# A nanobody against a DUF4160 protein

A proline juts from a loop of the target, a DUF4160 domain-containing protein from Gemmatimonadota, offering a rigid, nonpolar ring beside a short strand and a charged helix. All structures and binding effects described here are predicted by computation, and none has been measured.

Target sequence: MVKVQDEGAFRVYVYSPPREHQPPHVHVECTRGGEVLIRLSDQDSPPSLWQNHHMNAPDAREALRIVEKHQLRFLEEWRKLHG

Starting nanobody: EVQLQASGGGFVQPGGSLRLSCAASGSTDSVNAMGWFRQAPGKEREFVSAISIYNGDLSYYADSVKGRFTISRDNSKNTVYLQMNSLRAEDTATYYCAPAGVLGLPDEYDYWGQGTQVTVSS

Numbering runs sequentially along each chain, and edits always concern the binder. The proline is target Pro46, covered at the outset by binder Phe47, Ala50, Tyr60 and Ala100. The binder's CDR2 loop meets the target helix around Glu68, while CDR3 reaches target Ala57, Ala60 and Arg61.

## CDR2 and the helix

The variant with p.Asn32Tyr, p.Asn55Ile and p.Val102Ala is predicted to bind far more weakly than the starting design. Binder Asn55 originally rests against target Leu72, while the other two positions have no steady partner. The variant has no reliable pose, so its contacts cannot explain the loss.

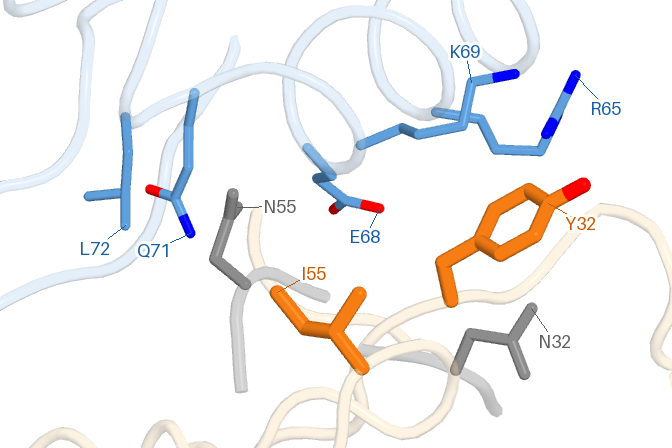
Edits p.Asn55Ile and p.Asn32Tyr overlaid on the earlier pose near target Glu68, Lys69 and Leu72, with old side chains gray, new ones orange and target residues blue. Only one of the repeated predictions is pictured each time, with dashes for its possible hydrogen bonds; some don't hold up in repeat predictions, and the text doesn't count them.

With p.Asn55Gly, p.Ala100Val, p.Gly101Arg and p.Leu103Ser, computed binding goes down steeply, and placement is again uncertain. Glycine removes the side chain that meets target Leu72, and arginine may crowd a spot where binder Gly101 just grazes target Pro47, Leu64 and Glu68.

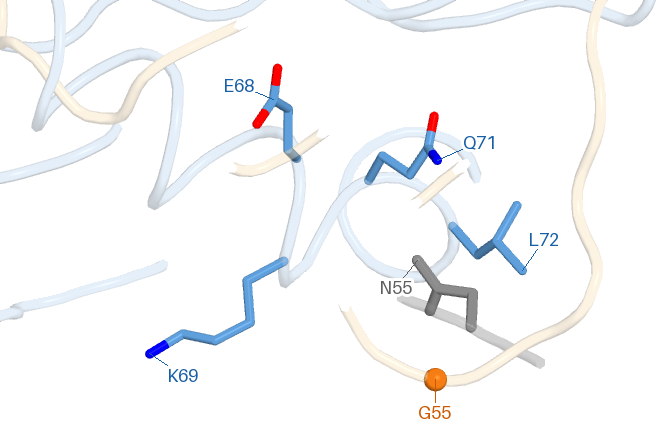
Edit p.Asn55Gly overlaid on the earlier pose near target Glu68, Lys69 and Leu72.

Combining p.Ser30Asp, p.Tyr54Leu and p.Ala100Tyr makes the modelled interaction stronger, and this becomes the best design so far. The pose shifts. Where binder Tyr54 lay against target Glu68 and Lys69, leucine meets Arg61, Leu64 and Arg65, whose hydrocarbon portions plausibly suit it. Binder Tyr100 keeps alanine's contact with target Pro46 and adds hydrogen bonds to that residue's backbone and to Ser45. Binder Asp30 only brushes target Ala57.

Unedited residues change partners too. Binder Asn32 now hydrogen-bonds to target Arg61, and binder Ser52 to target Glu68. Binder Asn55 leaves target Leu72 to bond with Arg65 and Glu68, while binder Tyr60 loses target Ser41 and Gln71. The three edits share the credit and are carried forward.

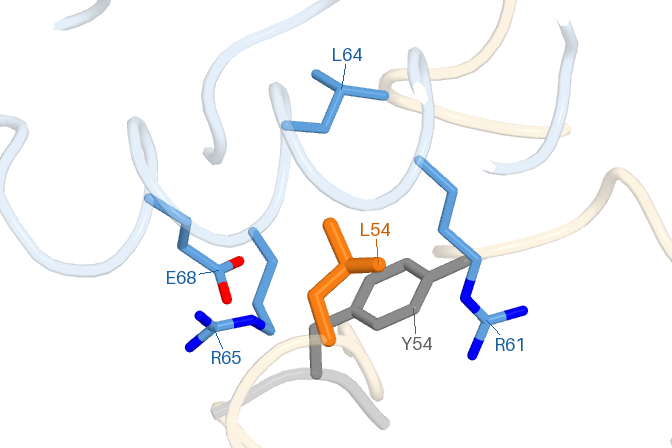
Edit p.Tyr54Leu among target Arg61, Leu64, Arg65 and Glu68, with the old binder overlaid on the new pose.

The set p.Ser52Tyr, p.Ile53Trp, p.Asn55Gln and p.Leu103Val is predicted to be severely damaging, and yields no trustworthy pose. Binder Ser52 and Asn55 reach target Glu68 with short polar side chains, so longer ones may misplace those hydrogen bonds.

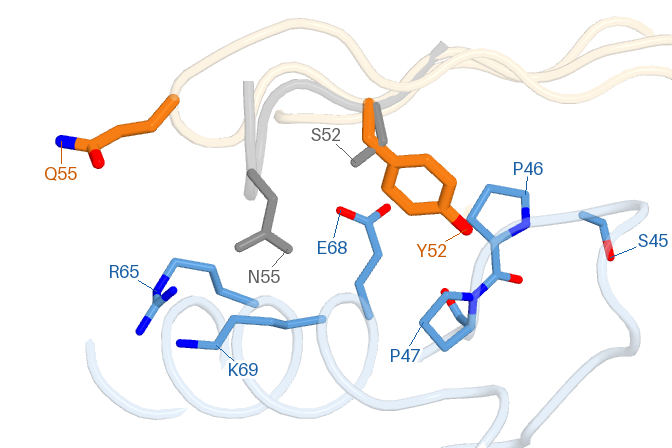
Edits p.Asn55Gln and p.Ser52Tyr overlaid on the earlier pose near target Pro46, Arg65 and Glu68.

## The proline loop and the neighbouring helix face

Computed binding goes far down with p.Asp30Glu, p.Leu58Phe and p.Tyr100Leu. The complex cannot be placed with confidence, but leucine lacks both the ring and the hydroxyl that binder Tyr100 offers target Pro46 and Ser45. Phenylalanine also adds bulk where binder Leu58 lies against target Glu68.

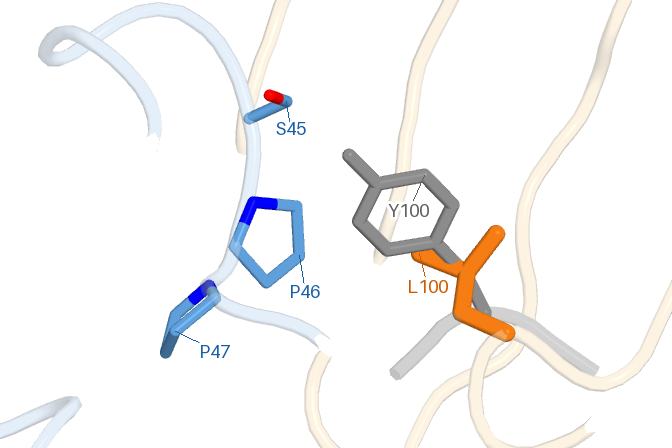
Edit p.Tyr100Leu overlaid on the earlier pose beside target Ser45, Pro46 and Pro47.

A variant carrying p.Ala50Ser, p.Ser52His, p.Leu58Asp and p.Tyr100Ile is predicted to bind much more weakly, with no dependable pose. Both edited neighbours of target Pro46, binder residues 50 and 100, change character. Aspartate at binder position 58 would also bring a like charge toward target Glu68.

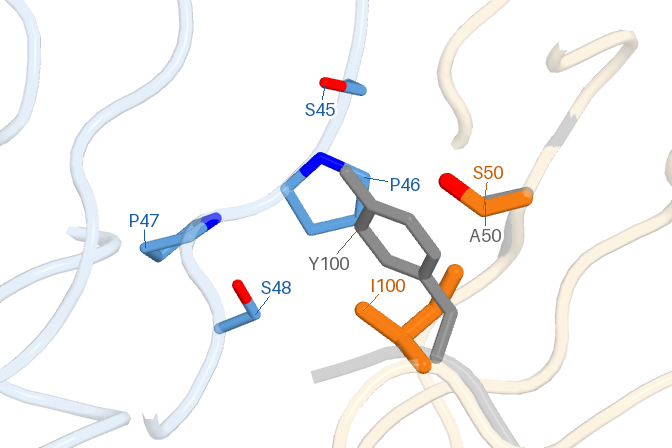
Edits p.Tyr100Ile and p.Ala50Ser overlaid on the earlier pose beside target Ser45, Pro46, Pro47 and Ser48.

Under p.Asn32Leu, p.Leu54Asn, p.Asn55Gln and p.Leu103Tyr, the modelled interaction gets far weaker and the pose is unresolved. The first two edits may invert the helix's local preferences: leucine cannot keep the side-chain hydrogen bonding of binder Asn32 at target Arg61, and asparagine offers target Leu64 little nonpolar surface.

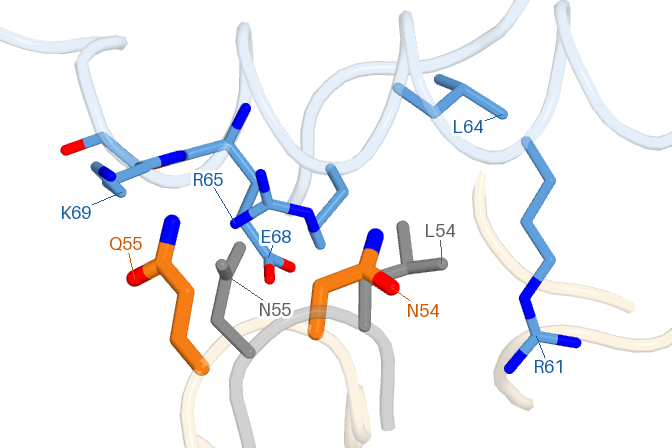
Edits p.Asn55Gln and p.Leu54Asn overlaid on the earlier pose along target Arg61, Leu64, Arg65 and Glu68.

Together, p.Ser52Glu, p.Leu58Phe, p.Tyr100Glu and p.Leu103Gln are predicted to be highly damaging. No credible pose emerges. On the earlier geometry, one new carboxylate would face target Glu68 and the other the ring of target Pro46, suggesting repulsion and a poorly solvated charge.

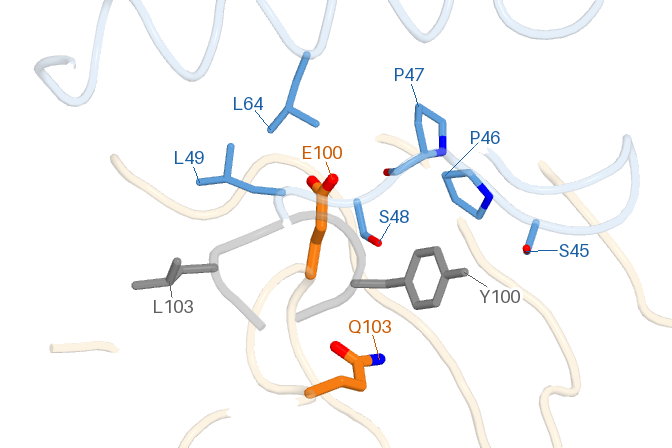
Edits p.Tyr100Glu and p.Leu103Gln overlaid on the earlier pose near target Pro46, Ser48, Leu49 and Leu64.

## CDR3, the strand and the helix

The edits p.Leu54Gln, p.Tyr100Gly and p.Gly101Pro send computed binding sharply down and leave the pose in doubt. In the best design so far, binder Gly101 forms a backbone-to-backbone hydrogen bond with target Leu49. Proline, which restricts the backbone and lacks an amide hydrogen, could disturb it. The other edits strip nonpolar surface from beside target Leu64 and Pro46.

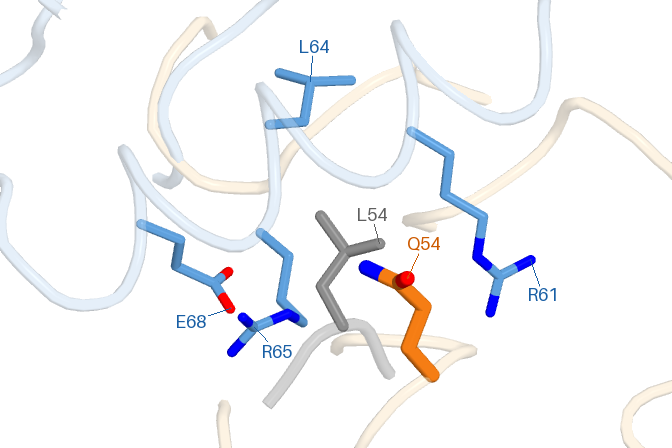
Edit p.Leu54Gln overlaid on the earlier pose among target Arg61, Leu64, Arg65 and Glu68.

With p.Leu54Glu, p.Tyr100Val and p.Gly101His, the nanobody is predicted to bind far more weakly. Here a shifted pose is available. Binder Glu54 abandons leucine's patch and scarcely reaches target Lys69. Binder Val100 touches target Pro46 and Glu68 without tyrosine's hydrogen bonds, and binder His101 lies against target Arg61 and Arg65, giving up the bond to Leu49. Binder Asn32 and Asn55 find new backbone partners on the helix, which apparently do not compensate.

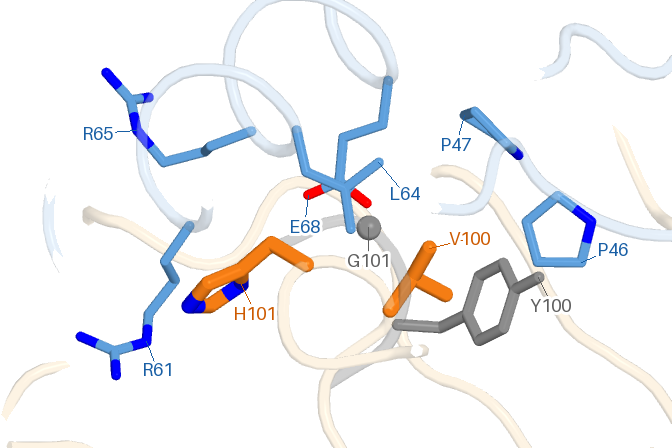
Edits p.Tyr100Val and p.Gly101His near target Pro46, Arg61, Arg65 and Glu68, with the old binder overlaid on the new pose.

The modelled interaction also gets much weaker with p.Asn32Gly, p.Ala50Tyr, p.Leu54Ile and p.Leu58Pro, and no firm pose results. Glycine removes the side chain that meets target Arg61, while tyrosine may not fit where binder Ala50 adjoins target Pro46. Whether isoleucine alone could replace binder Leu54 remains open.

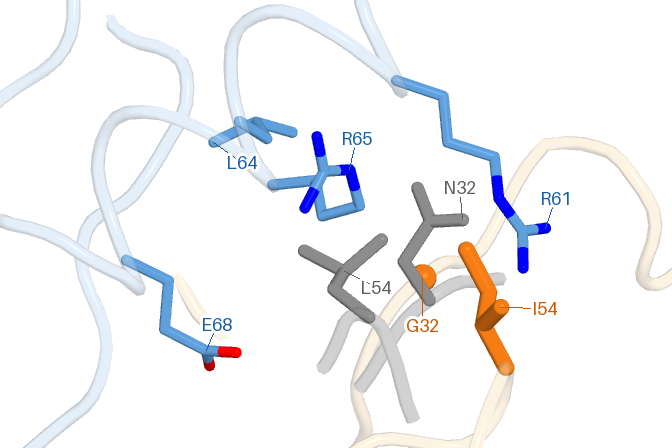
Edits p.Leu54Ile and p.Asn32Gly overlaid on the earlier pose along target Arg61, Leu64, Arg65 and Glu68.

The combination p.Asn32Tyr, p.Asp57Gly, p.Val102Ala and p.Pro106Arg is predicted to be advantageous and becomes the best design so far. Binder residue 32 trades target Arg61 for a hydrogen bond to the Pro47 backbone and contact with Leu64, its longer side chain linking loop and helix. Binder Val102 only skimmed target Leu49, whereas alanine settles against Ala60 and Arg61. Binder Gly57 has no steady partner, and binder Arg106 merely brushes target Trp50. Binder Leu54, Tyr100 and Leu103 gain contact with target Glu68, Ser48 and Ala57, respectively.

Both p.Asn32Tyr and p.Val102Ala appeared in the first variant, so their value may depend on the shifted pose or on keeping binder Asn55.

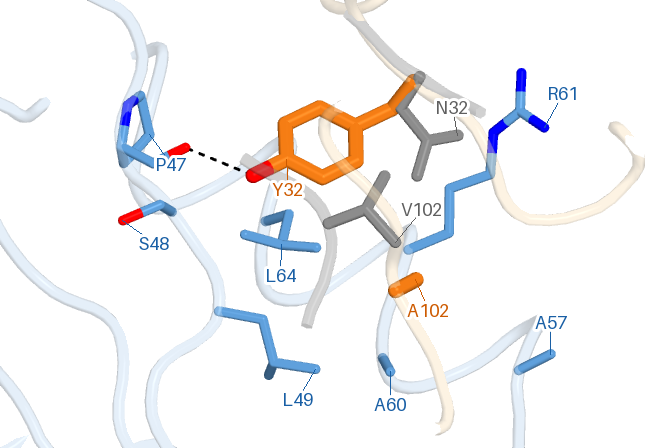
Edits p.Val102Ala and p.Asn32Tyr near target Pro47, Ala60, Arg61 and Leu64, with the old binder overlaid on the new pose.

## Around target Leu64 and Arg65

For p.Tyr32Ser, p.Ile53Val, p.Leu54Arg and p.Asn55Gly, computed binding goes down heavily, without a reliable pose. Serine is probably too short to span target Pro47 and Leu64. Arginine brings positive charge toward target Arg65, and glycine deletes the amide that bonds to Arg65 and Glu68.

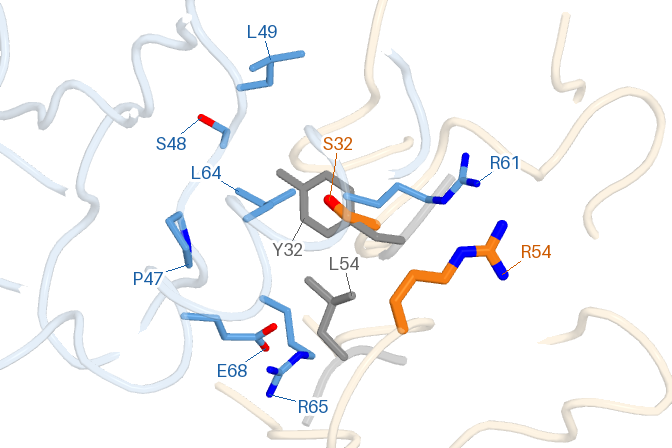
Edits p.Leu54Arg and p.Tyr32Ser near target Pro47, Arg61, Leu64 and Arg65.

The variant p.Val31Ile, p.Asn55Ile and p.Leu103Ser is predicted to bind far more weakly. Binder Ile55 barely reaches target Arg65 and loses asparagine's hydrogen bonds to Arg65 and Glu68, a likely cause. Binder residue 31 loses its faint touch on target Arg61, and residue 103 leaves target Ala57 to graze Leu49. Binder Leu54 also lets go of target Glu68, and binder Asp63 approaches the like charge of target Asp44.

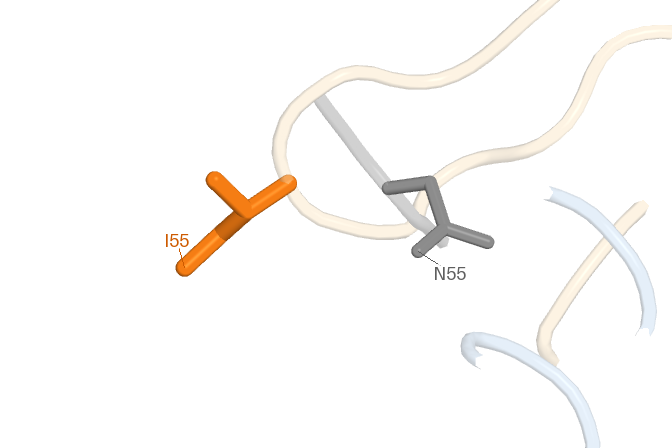
Edit p.Asn55Ile, with the old binder overlaid on the new pose and no target residue close enough to be drawn.

Introducing p.Tyr32Lys, p.Leu54Tyr and p.Tyr100Leu makes the modelled interaction far weaker and the pose indeterminate. The variant gives up the aromatic rings that meet target Leu64 and Pro46, and restores a larger side chain at binder position 54 that may not fit the present arrangement.

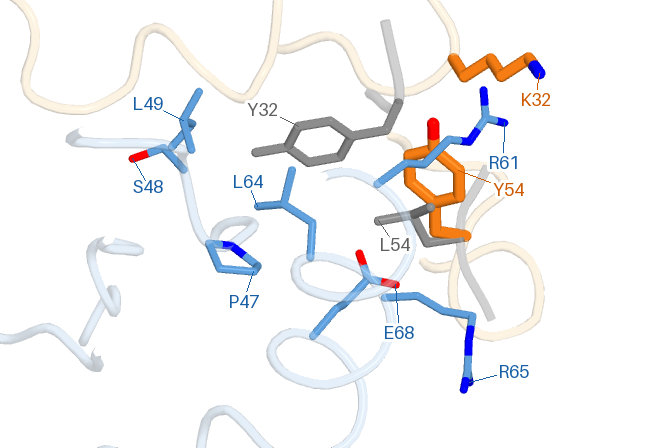
Edits p.Leu54Tyr and p.Tyr32Lys overlaid on the earlier pose near target Pro47, Leu64, Arg65 and Glu68.

With p.Gly56Pro, p.Gly101Thr and p.Leu103Ser, computed binding goes up, giving a new best design so far. The edited residues' contacts explain little. Binder residue 56 has no steady partner before or after, Thr101 adds only a faint touch on target Leu64 to that on Leu49, and Ser103 loosens the contact with target Ala57.

Elsewhere, the backbone of binder Val31 gains a hydrogen bond to target Arg61, and binder Tyr32 reaches target Glu68. Binder Leu54 loses target Leu64 and Glu68, and binder Asn55 loses its bond to the Arg65 side chain. Replacing two glycines may stiffen the loops usefully, though no variant isolates this.

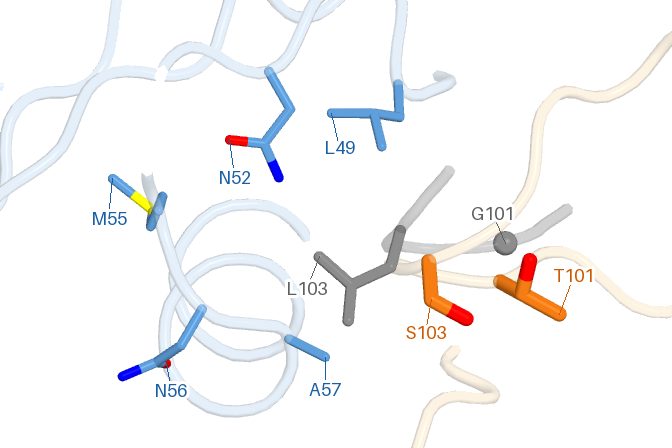
Edits p.Leu103Ser and p.Gly101Thr near target Leu49, Asn52, Met55, Asn56 and Ala57.

## The whole interface

That variant is the best overall, with a confidently modelled interface, and is predicted to bind far more tightly than the starting nanobody. It retains p.Ser30Asp, p.Asn32Tyr, p.Tyr54Leu, p.Gly56Pro, p.Asp57Gly, p.Ala100Tyr, p.Gly101Thr, p.Val102Ala, p.Leu103Ser and p.Pro106Arg.

Final nanobody: EVQLQASGGGFVQPGGSLRLSCAASGSTDDVYAMGWFRQAPGKEREFVSAISILNPGLSYYADSVKGRFTISRDNSKNTVYLQMNSLRAEDTATYYCAPYTASGLRDEYDYWGQGTQVTVSS

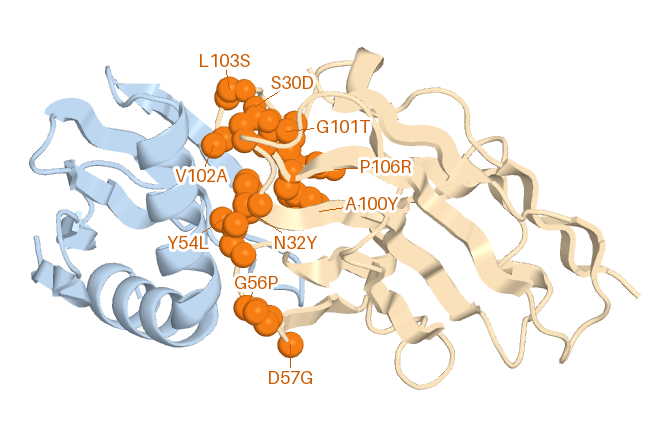
The final complex, with the target pale blue, the binder pale orange and side chains that differ from the start as orange spheres.

Because edits always come in groups, the preferences of single positions are inferences. At target Pro46, the predictions favor a nonpolar cover of binder Phe47, Ala50, Tyr60 and Tyr100, the last keeping its ring contact but not its early hydrogen bonds. Nearby, binder Lys66 forms a salt bridge with target Asp44.

Along the helix, they favor tyrosine at binder position 32, spanning target Pro47 and Leu64, and leucine at 54 against target Arg61 and Arg65. Small Ala102 suits target Ala60 and Arg61, while the backbone of binder Asp29 and Val31 bonds to that arginine. Target Glu68 takes hydrogen bonds from binder Ser52, Asn55 and Tyr60, with Leu58 alongside.

The predictions argue against bulk at binder positions 50 and 52, acidic groups facing target Glu68, polar or charged side chains at binder position 54, and any tested replacement of binder Asn55 or Tyr100.